A nanobody against a clostridial IrrE N-terminal-like domain-containing protein

Our target was an IrrE N-terminal-like domain-containing protein from Clostridia, possibly just one domain of it: MTYIREAEKIANKYNTRNPVEIAKNMDISVVYLPFDELYGMACSLGKYRLIGVNSGLDEPIQRLVIAHELGHFVLHPEGNFFFILNETMFYSKFEYQANMFAIGLCYGEEVARYDYVREIASGKIENLCKIL

The starting binder was this 118-residue nanobody: QVQLQESGGGLVQAGGSLRLSCAASAAISRAVFVGWYRQAPGKERAAAAAAIGSSYTLAADSVKGRFTISRDNAKNTVYLQMNSLKPEDTAVYYCAAIWYGRGGQPYWGQGTQVTVSS

Predicted starting complex, target first:
């Protein structure tokens, strides 16, 4: 609930649902790197905020990864987060919230409230590309 | 479980250089993130420089162009080259690293003192 509402606030604030444009407006650097074991990462270095995105992913998946990592900066500002490739289960409450934030940001609050979407948000991020 | 040990700190005059070393007990070539943080008296620990993956590096604005992070995989060591040092660079410097296969949490060293006199 709260994480979906926060995504809607961000979309309204910057008048876009495009996570690349939102990162730019938030002064968050997006870099594309050949990660072997990650979808992406969110980290802070002093006042620099950085999203690393796996350069080997298809563009629609990269977009969702960026939205996921934006969720960490909005919902979990104290930390560094690593979105692990091929993880079979989400035990971290934070990673689930970041996925729900990404769905709310990219697809809107109404879509994010459907029960089947919440089930998909517990699985692989590639499945989120097929919601619509 | 992973040990990080900093060395190379000390007293240096303004304008001088120091090279900090951070020896790791796990293969640094497998670290997804390595970074140097610093904590000045009365202030919070803040990031100074980082390397992400094999080739991407960045530094905080206050040290940009003066500090360079690097790693030597054969020696399992991370370096911070600090040039053109200023009194405001005085701090305890901490090495940090993250290995994907070790739970994703950062490992920290004990810190090494750098003091820059005017």
């Amino acid at each position: 609930m709260t994480y979906i509402r926060e995504a809607e606030k961000i979309a309204n604030k910057y008048n876009t649902r495009n996570p690349v444009e939102i990162a730019k407006n938030m002064d968050i650097s997006v870099v594309y790197l050949p990660f072997d074991e990650l979808y992406g990462m969110a980290c802070s270095l002093g006042k620099y905020r950085l999203i690393g995105v796996n350069s080997g992913l298809d563009e629609p998946i990269q977009r969702l990864v960026i939205a996921h990592e934006l969720g960490h900066f909005v919902l979990h500002p104290e930390g560094n987060f690593f979105f692990i490739l091929n993880e079979t289960m989400f035990y971290s409450k934070f990673e689930y919230q970041a996925n729900m934030f990404a769905i709310g940001l990219c697809y809107g609050e109404e879509v994010a409230r459907y029960d089947y979407v919440r089930e998909i948000a517990s699985g692989k991020i590639e499945n989120l590309c097929k919601i619509l | 479980q992973v040990q990080l040990q900093e060395s190379g700190g000390g007293l240096v005059q303004a304008g001088g250089s120091l090279r900090l070393s951070c020896a790791a007990s796990a293969a640094i070539s497998r670290a997804v993130f390595v970074g140097w943080y610093r904590q000045a008296p009365g202030k919070e620990r803040a990031a100074a420089a980082a390397a992400i993956g094999s080739s991407y590096t960045l530094a905080a604005d206050s040290v940009k162009g003066r500090f360079t992070i690097s790693r030597d995989n054969a020696k399992n060591t991370v370096y911070l080259q600090m040039n053109s040092l200023k009194p405001e660079d005085t701090a305890v410097y901490y090495c940090a690293a993250i290995w994907y296969g070790r739970g994703g949490q950062p490992y920290w060293g004990q810190g090494t003192q750098v003091t820059v006199s005017s």

The site offered a greasy strand surface, including target V31, L33, M41, L45 and L50, which the binder covered mainly with CDR2. CDR1 and CDR3 met target F82 and a loop carrying the acidic E37. Numbering here runs sequentially along each chain and follows no antibody scheme. Every structure and every verdict on binding came from computation, with nothing measured.

With L58->N, predicted binding weakened relative to the starting design, our current lead. This CDR2 leucine had rested against target L45. The mutant could not be placed reliably, but a polar amide was plausibly a poor partner for that greasy side chain.

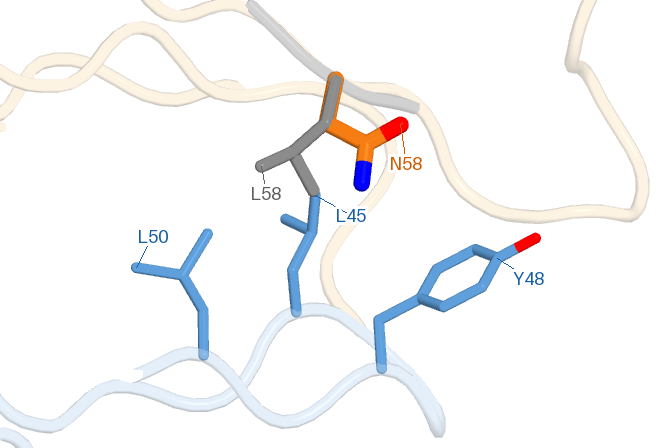
Binder L58->N near target L45, Y48 and L50, with the old side chain gray, the new one orange and target residues blue. Here and below, any dashes link polar atoms that lie close in one sampled model; the text follows the consensus of the predictions, so the two can differ.

In simulations of the complex, the Y100->E mutant was predicted to bind about as favorably as the current lead. The CDR3 tyrosine had lain against target E37 and L38. Glutamate hydrogen-bonded to the backbone of target D36, E37 and L38, but repulsion from D36 may have cancelled the benefit. Tyrosine stayed.

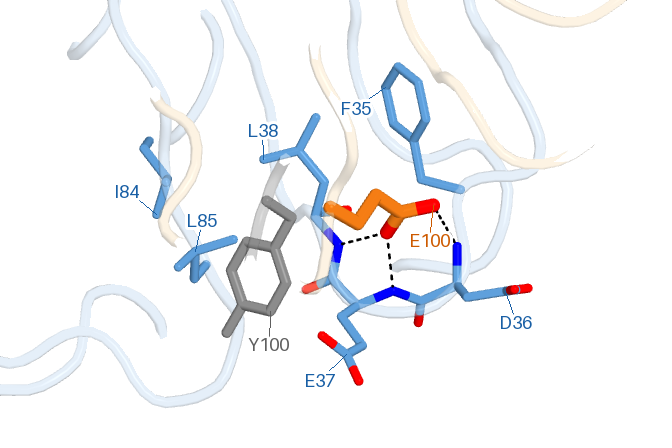
Binder Y100->E beside target F35, D36, E37 and L38.

Benchmarked against the current lead, the mutant combining L58->A, I98->V and Y100->R ranked lower for predicted binding. The original residues had touched target L45, F82 and the E37 loop, respectively. Shrinking hydrophobic side chains might have cost packing, but the pose was uncertain and no single substitution could be blamed.

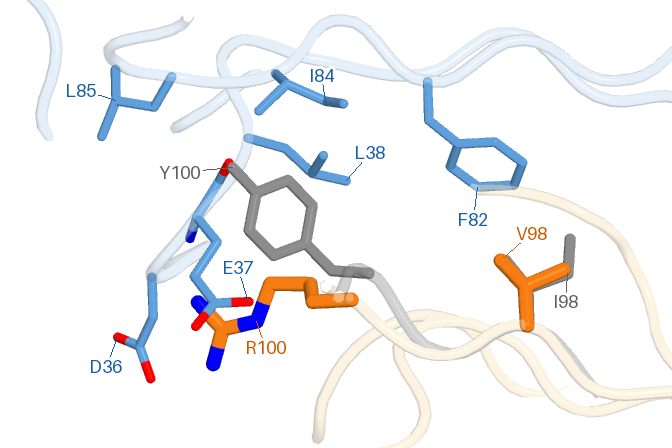
Binder Y100->R and I98->V near target E37, L38 and F82.

Y56->D appeared detrimental to modelled binding. This CDR2 ring had covered target V31, L33 and L50. No dependable pose emerged, though a short, charged side chain would presumably suit that hydrophobic patch poorly.

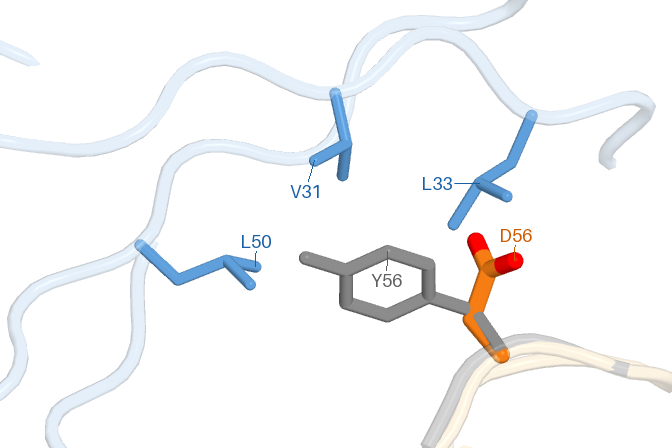
Binder Y56->D with target V31, L33 and L50.

With Y100->K, computed binding weakened. Tyrosine had leaned on target E37 and L38, whereas lysine's placement was unresolved. A positive charge near an acidic loop was apparently not enough to replace those contacts.

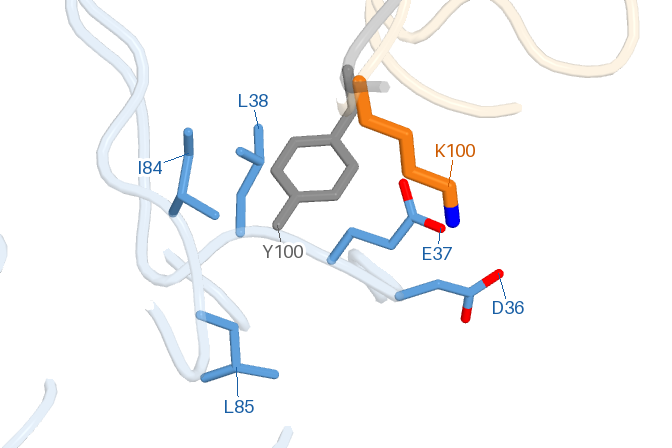
Binder Y100->K near target D36, E37 and L38.

In simulations, the G104->T mutant was computed to bind about as well as the current lead and was not kept. This CDR3 glycine had only grazed target F82, so perhaps little was at stake, although threonine's contacts could not be established.

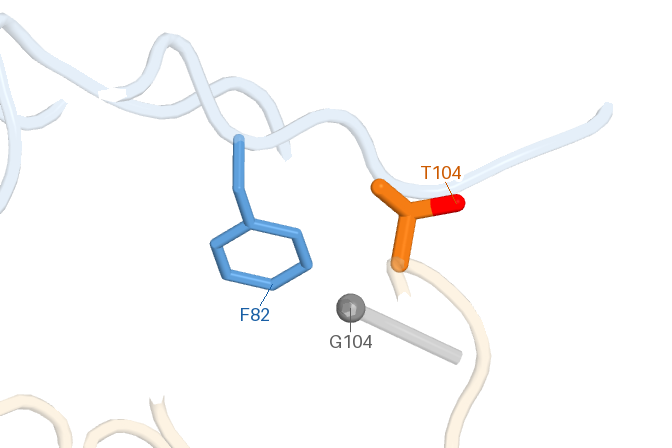
Binder G104->T beside target F82.

Compared with the current lead, the mutant carrying L58->F, G101->R and G104->P ranked higher for predicted binding. The binder shifted, and its F58 reached target Y48 as well as L45. In CDR3, R101 formed a salt bridge with target E37 where glycine had lacked a steady partner, and P104 settled against target F82, which glycine had only brushed. Any of these could have helped, and all three were carried forward.

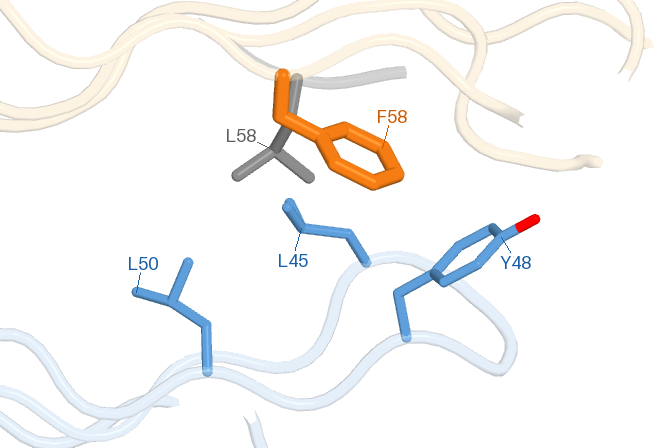
Binder L58->F with target L45, Y48 and L50.

Y56->F appeared inconsequential for predicted binding. Phenylalanine covered target V31, L33 and L50 just as tyrosine had, suggesting that the ring mattered more than its hydroxyl. The current lead kept tyrosine.

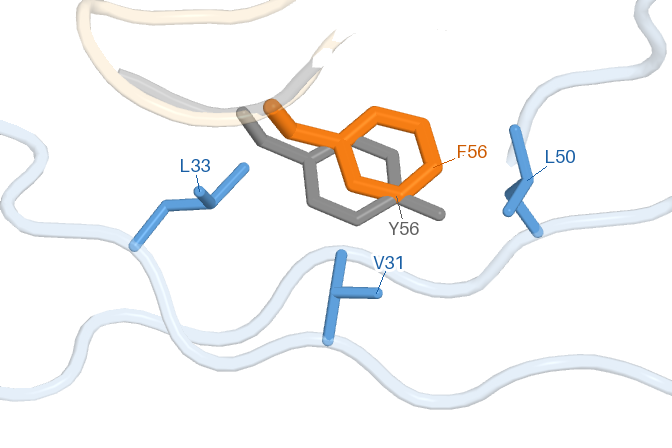
Binder Y56->F beside target V31, L33 and L50.

With A50->S, modelled binding weakened. The methyl group of this CDR2 alanine had sat against target L45. Serine gave no trustworthy pose, but its hydroxyl may have been costly to bury there.

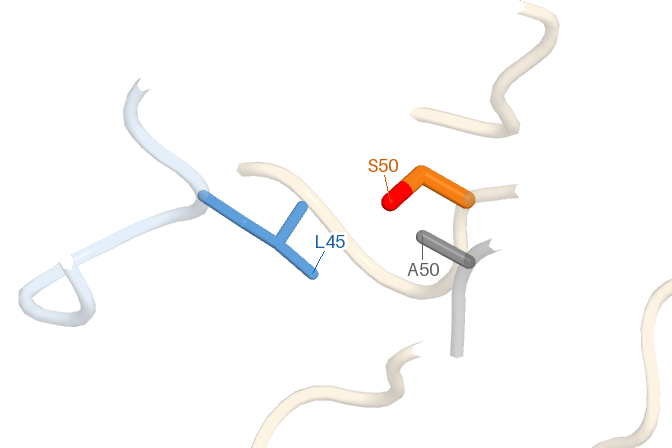
Binder A50->S next to target L45.

In simulations, the mutant with A50->G, Y100->F and R101->W was predicted to bind less favorably than the current lead. It removed the methyl touching target L45 and the groups that had offered target E37 a hydrogen bond and a salt bridge. Any of those losses might have mattered, and the new arrangement remained uncertain.

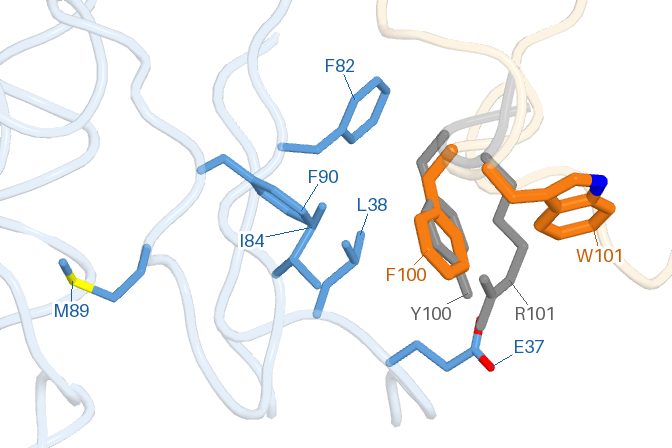
Binder Y100->F and R101->W near target E37, L38, F82 and I84.

Set against the current lead, the F33->L mutant ranked higher for predicted binding and replaced it. This CDR1 phenylalanine had pressed against target C43 and L45, while leucine only skimmed them, and binder V32 lost touch with target F35. The contacts did not explain the gain.

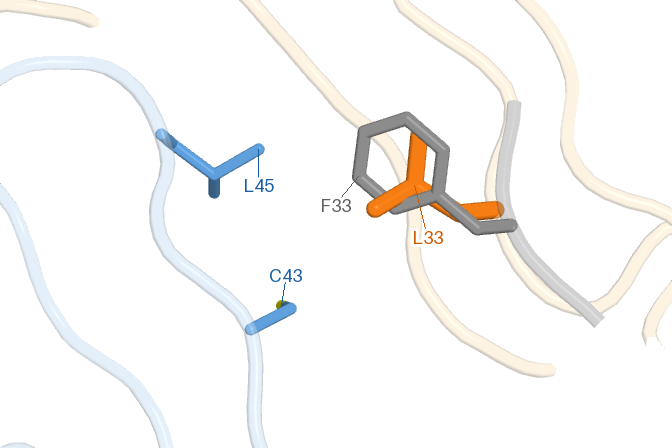
Binder F33->L with target C43 and L45.

Y100->Q appeared strongly detrimental to computed binding. By now, the tyrosine hydrogen-bonded to target E37 and nestled among target L38, F82 and I84. Glutamine retained L38 and I84 but lost the hydrogen bond and F82, which probably contributed to the drop.

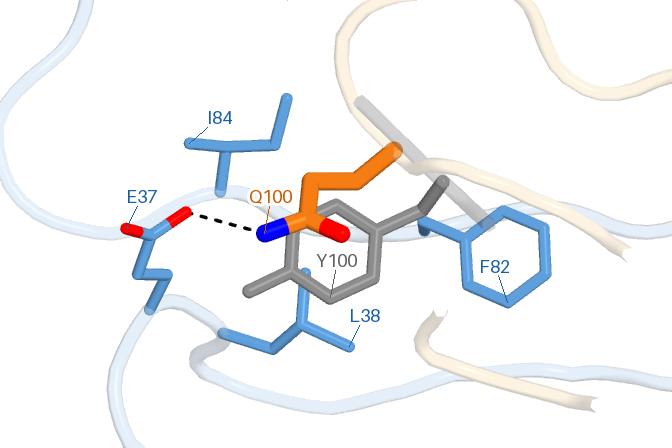
Binder Y100->Q among target E37, L38, F82 and I84.

With Y100->D, predicted binding weakened sharply. Aspartate gave up tyrosine's contacts with target F82 and I84 and hydrogen-bonded to the backbone of target D36 and E37, close to D36's negative charge. The binder shifted, gaining contacts that included a salt bridge from its R30 to target D36. However, binder V32, I52 and R101 parted from target F82, M41 and E87, respectively, apparently a poor trade. The similar glutamate had been tolerated, but it was longer and had been tried on an earlier lead.

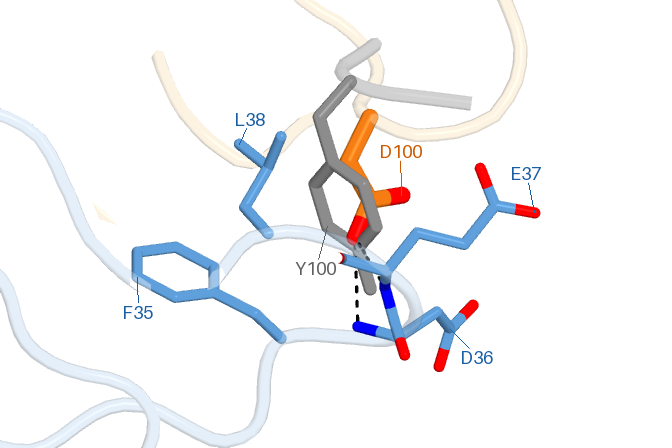
Binder Y100->D beside target F35, D36, E37 and L38.

In simulations, the mutant combining Y56->F, W99->L and P104->G was predicted to bind far less favorably than the current lead. Binder position 56 kept its hydrophobic partners, and position 99 in CDR3 had no steady target contact either way. Glycine 104 scarcely reached target F82, and binder Y100 lost its hydrogen bond to target E37 and its packing with F82 and I84. Since Y56->F alone had been neutral earlier, one or both CDR3 substitutions may have unsettled that loop.

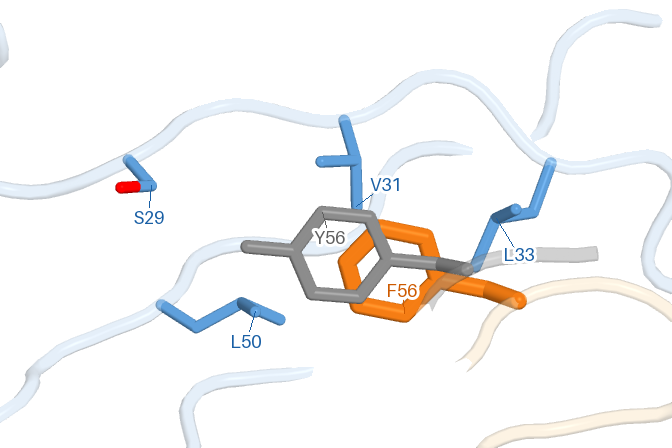
Binder Y56->F near target S29, V31, L33 and L50.

Benchmarked against the current lead, the F58->R mutant ranked far lower for predicted binding. Arginine touched target L45 and Y48 just as phenylalanine had, so the contacts alone gave no explanation. Partly burying a charge there was one possible cost.

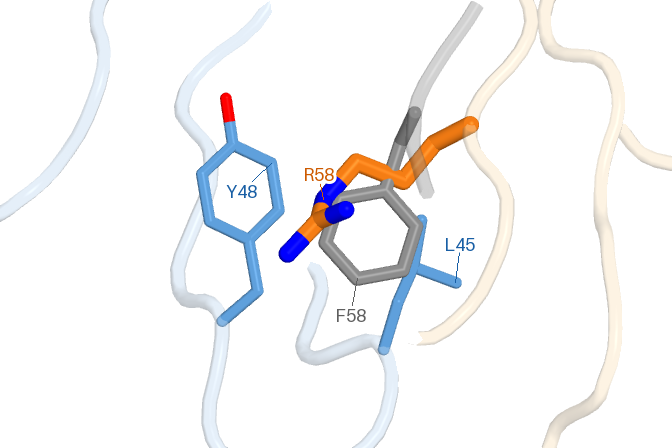
Binder F58->R with target L45 and Y48.

I98->N appeared strongly beneficial to predicted binding and was kept. This CDR3 isoleucine had rested on target F82, and asparagine preserved that contact while hydrogen-bonding to target N80. Elsewhere, binder L33 settled against target C43 and N80, binder R30 took over from R101 in the salt bridge to target E37, and binder P104 left target F82. Pairing two amides plausibly helped, though these rearrangements may have shared the credit.

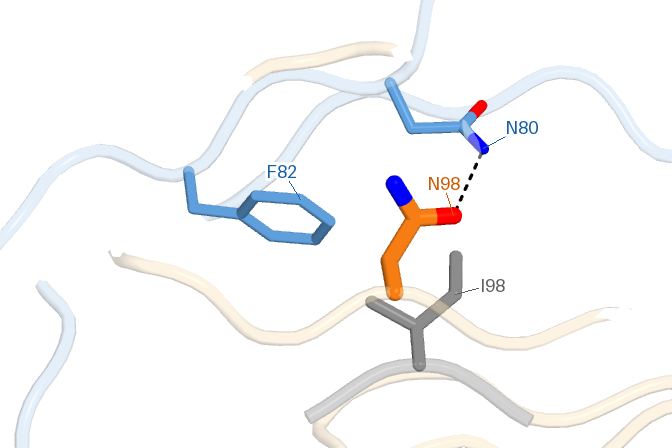
Binder I98->N beside target N80 and F82.

That mutant was the best design overall, with a confidently modelled interface and far better predicted binding than the start. It carried F33->L, L58->F, I98->N, G101->R and G104->P: QVQLQESGGGLVQAGGSLRLSCAASAAISRAVLVGWYRQAPGKERAAAAAAIGSSYTFAADSVKGRFTISRDNAKNTVYLQMNSLKPEDTAVYYCAANWYRRGPQPYWGQGTQVTVSS

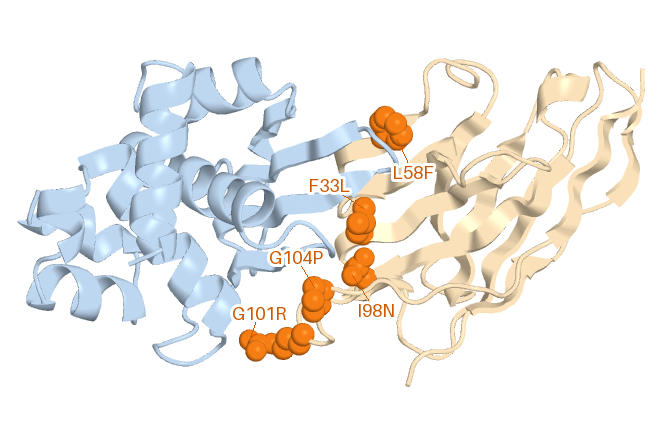
The final complex, with the target pale blue, the binder pale orange and side chains that differ from the start as orange spheres.

So what did this target want from a binder? Over its greasy strands, the predictions favored a hydrophobic CDR2: alanine at 50 against target L45, an aromatic ring at 56 over target V31, L33 and L50, and a nonpolar residue at 58, where phenylalanine spanned target L45 and Y48. Binder I52 shared that surface but was never varied. Polar or charged replacements at binder 50, 56 and 58 all fared worse. In CDR1, leucine was preferred to phenylalanine at 33.

In CDR3, the predictions favored packing combined with well-placed polar groups: asparagine at 98 facing target N80, and tyrosine at 100 linking target E37 with L38, F82 and I84. Binder R101 ended up paired with target E87, and P104 lay against target G79 and F81, though neither was tested alone. The models argued against lysine, glutamine or aspartate at binder 100, and for caution in replacing W99 and P104 together, since they may have supported the loop's shape.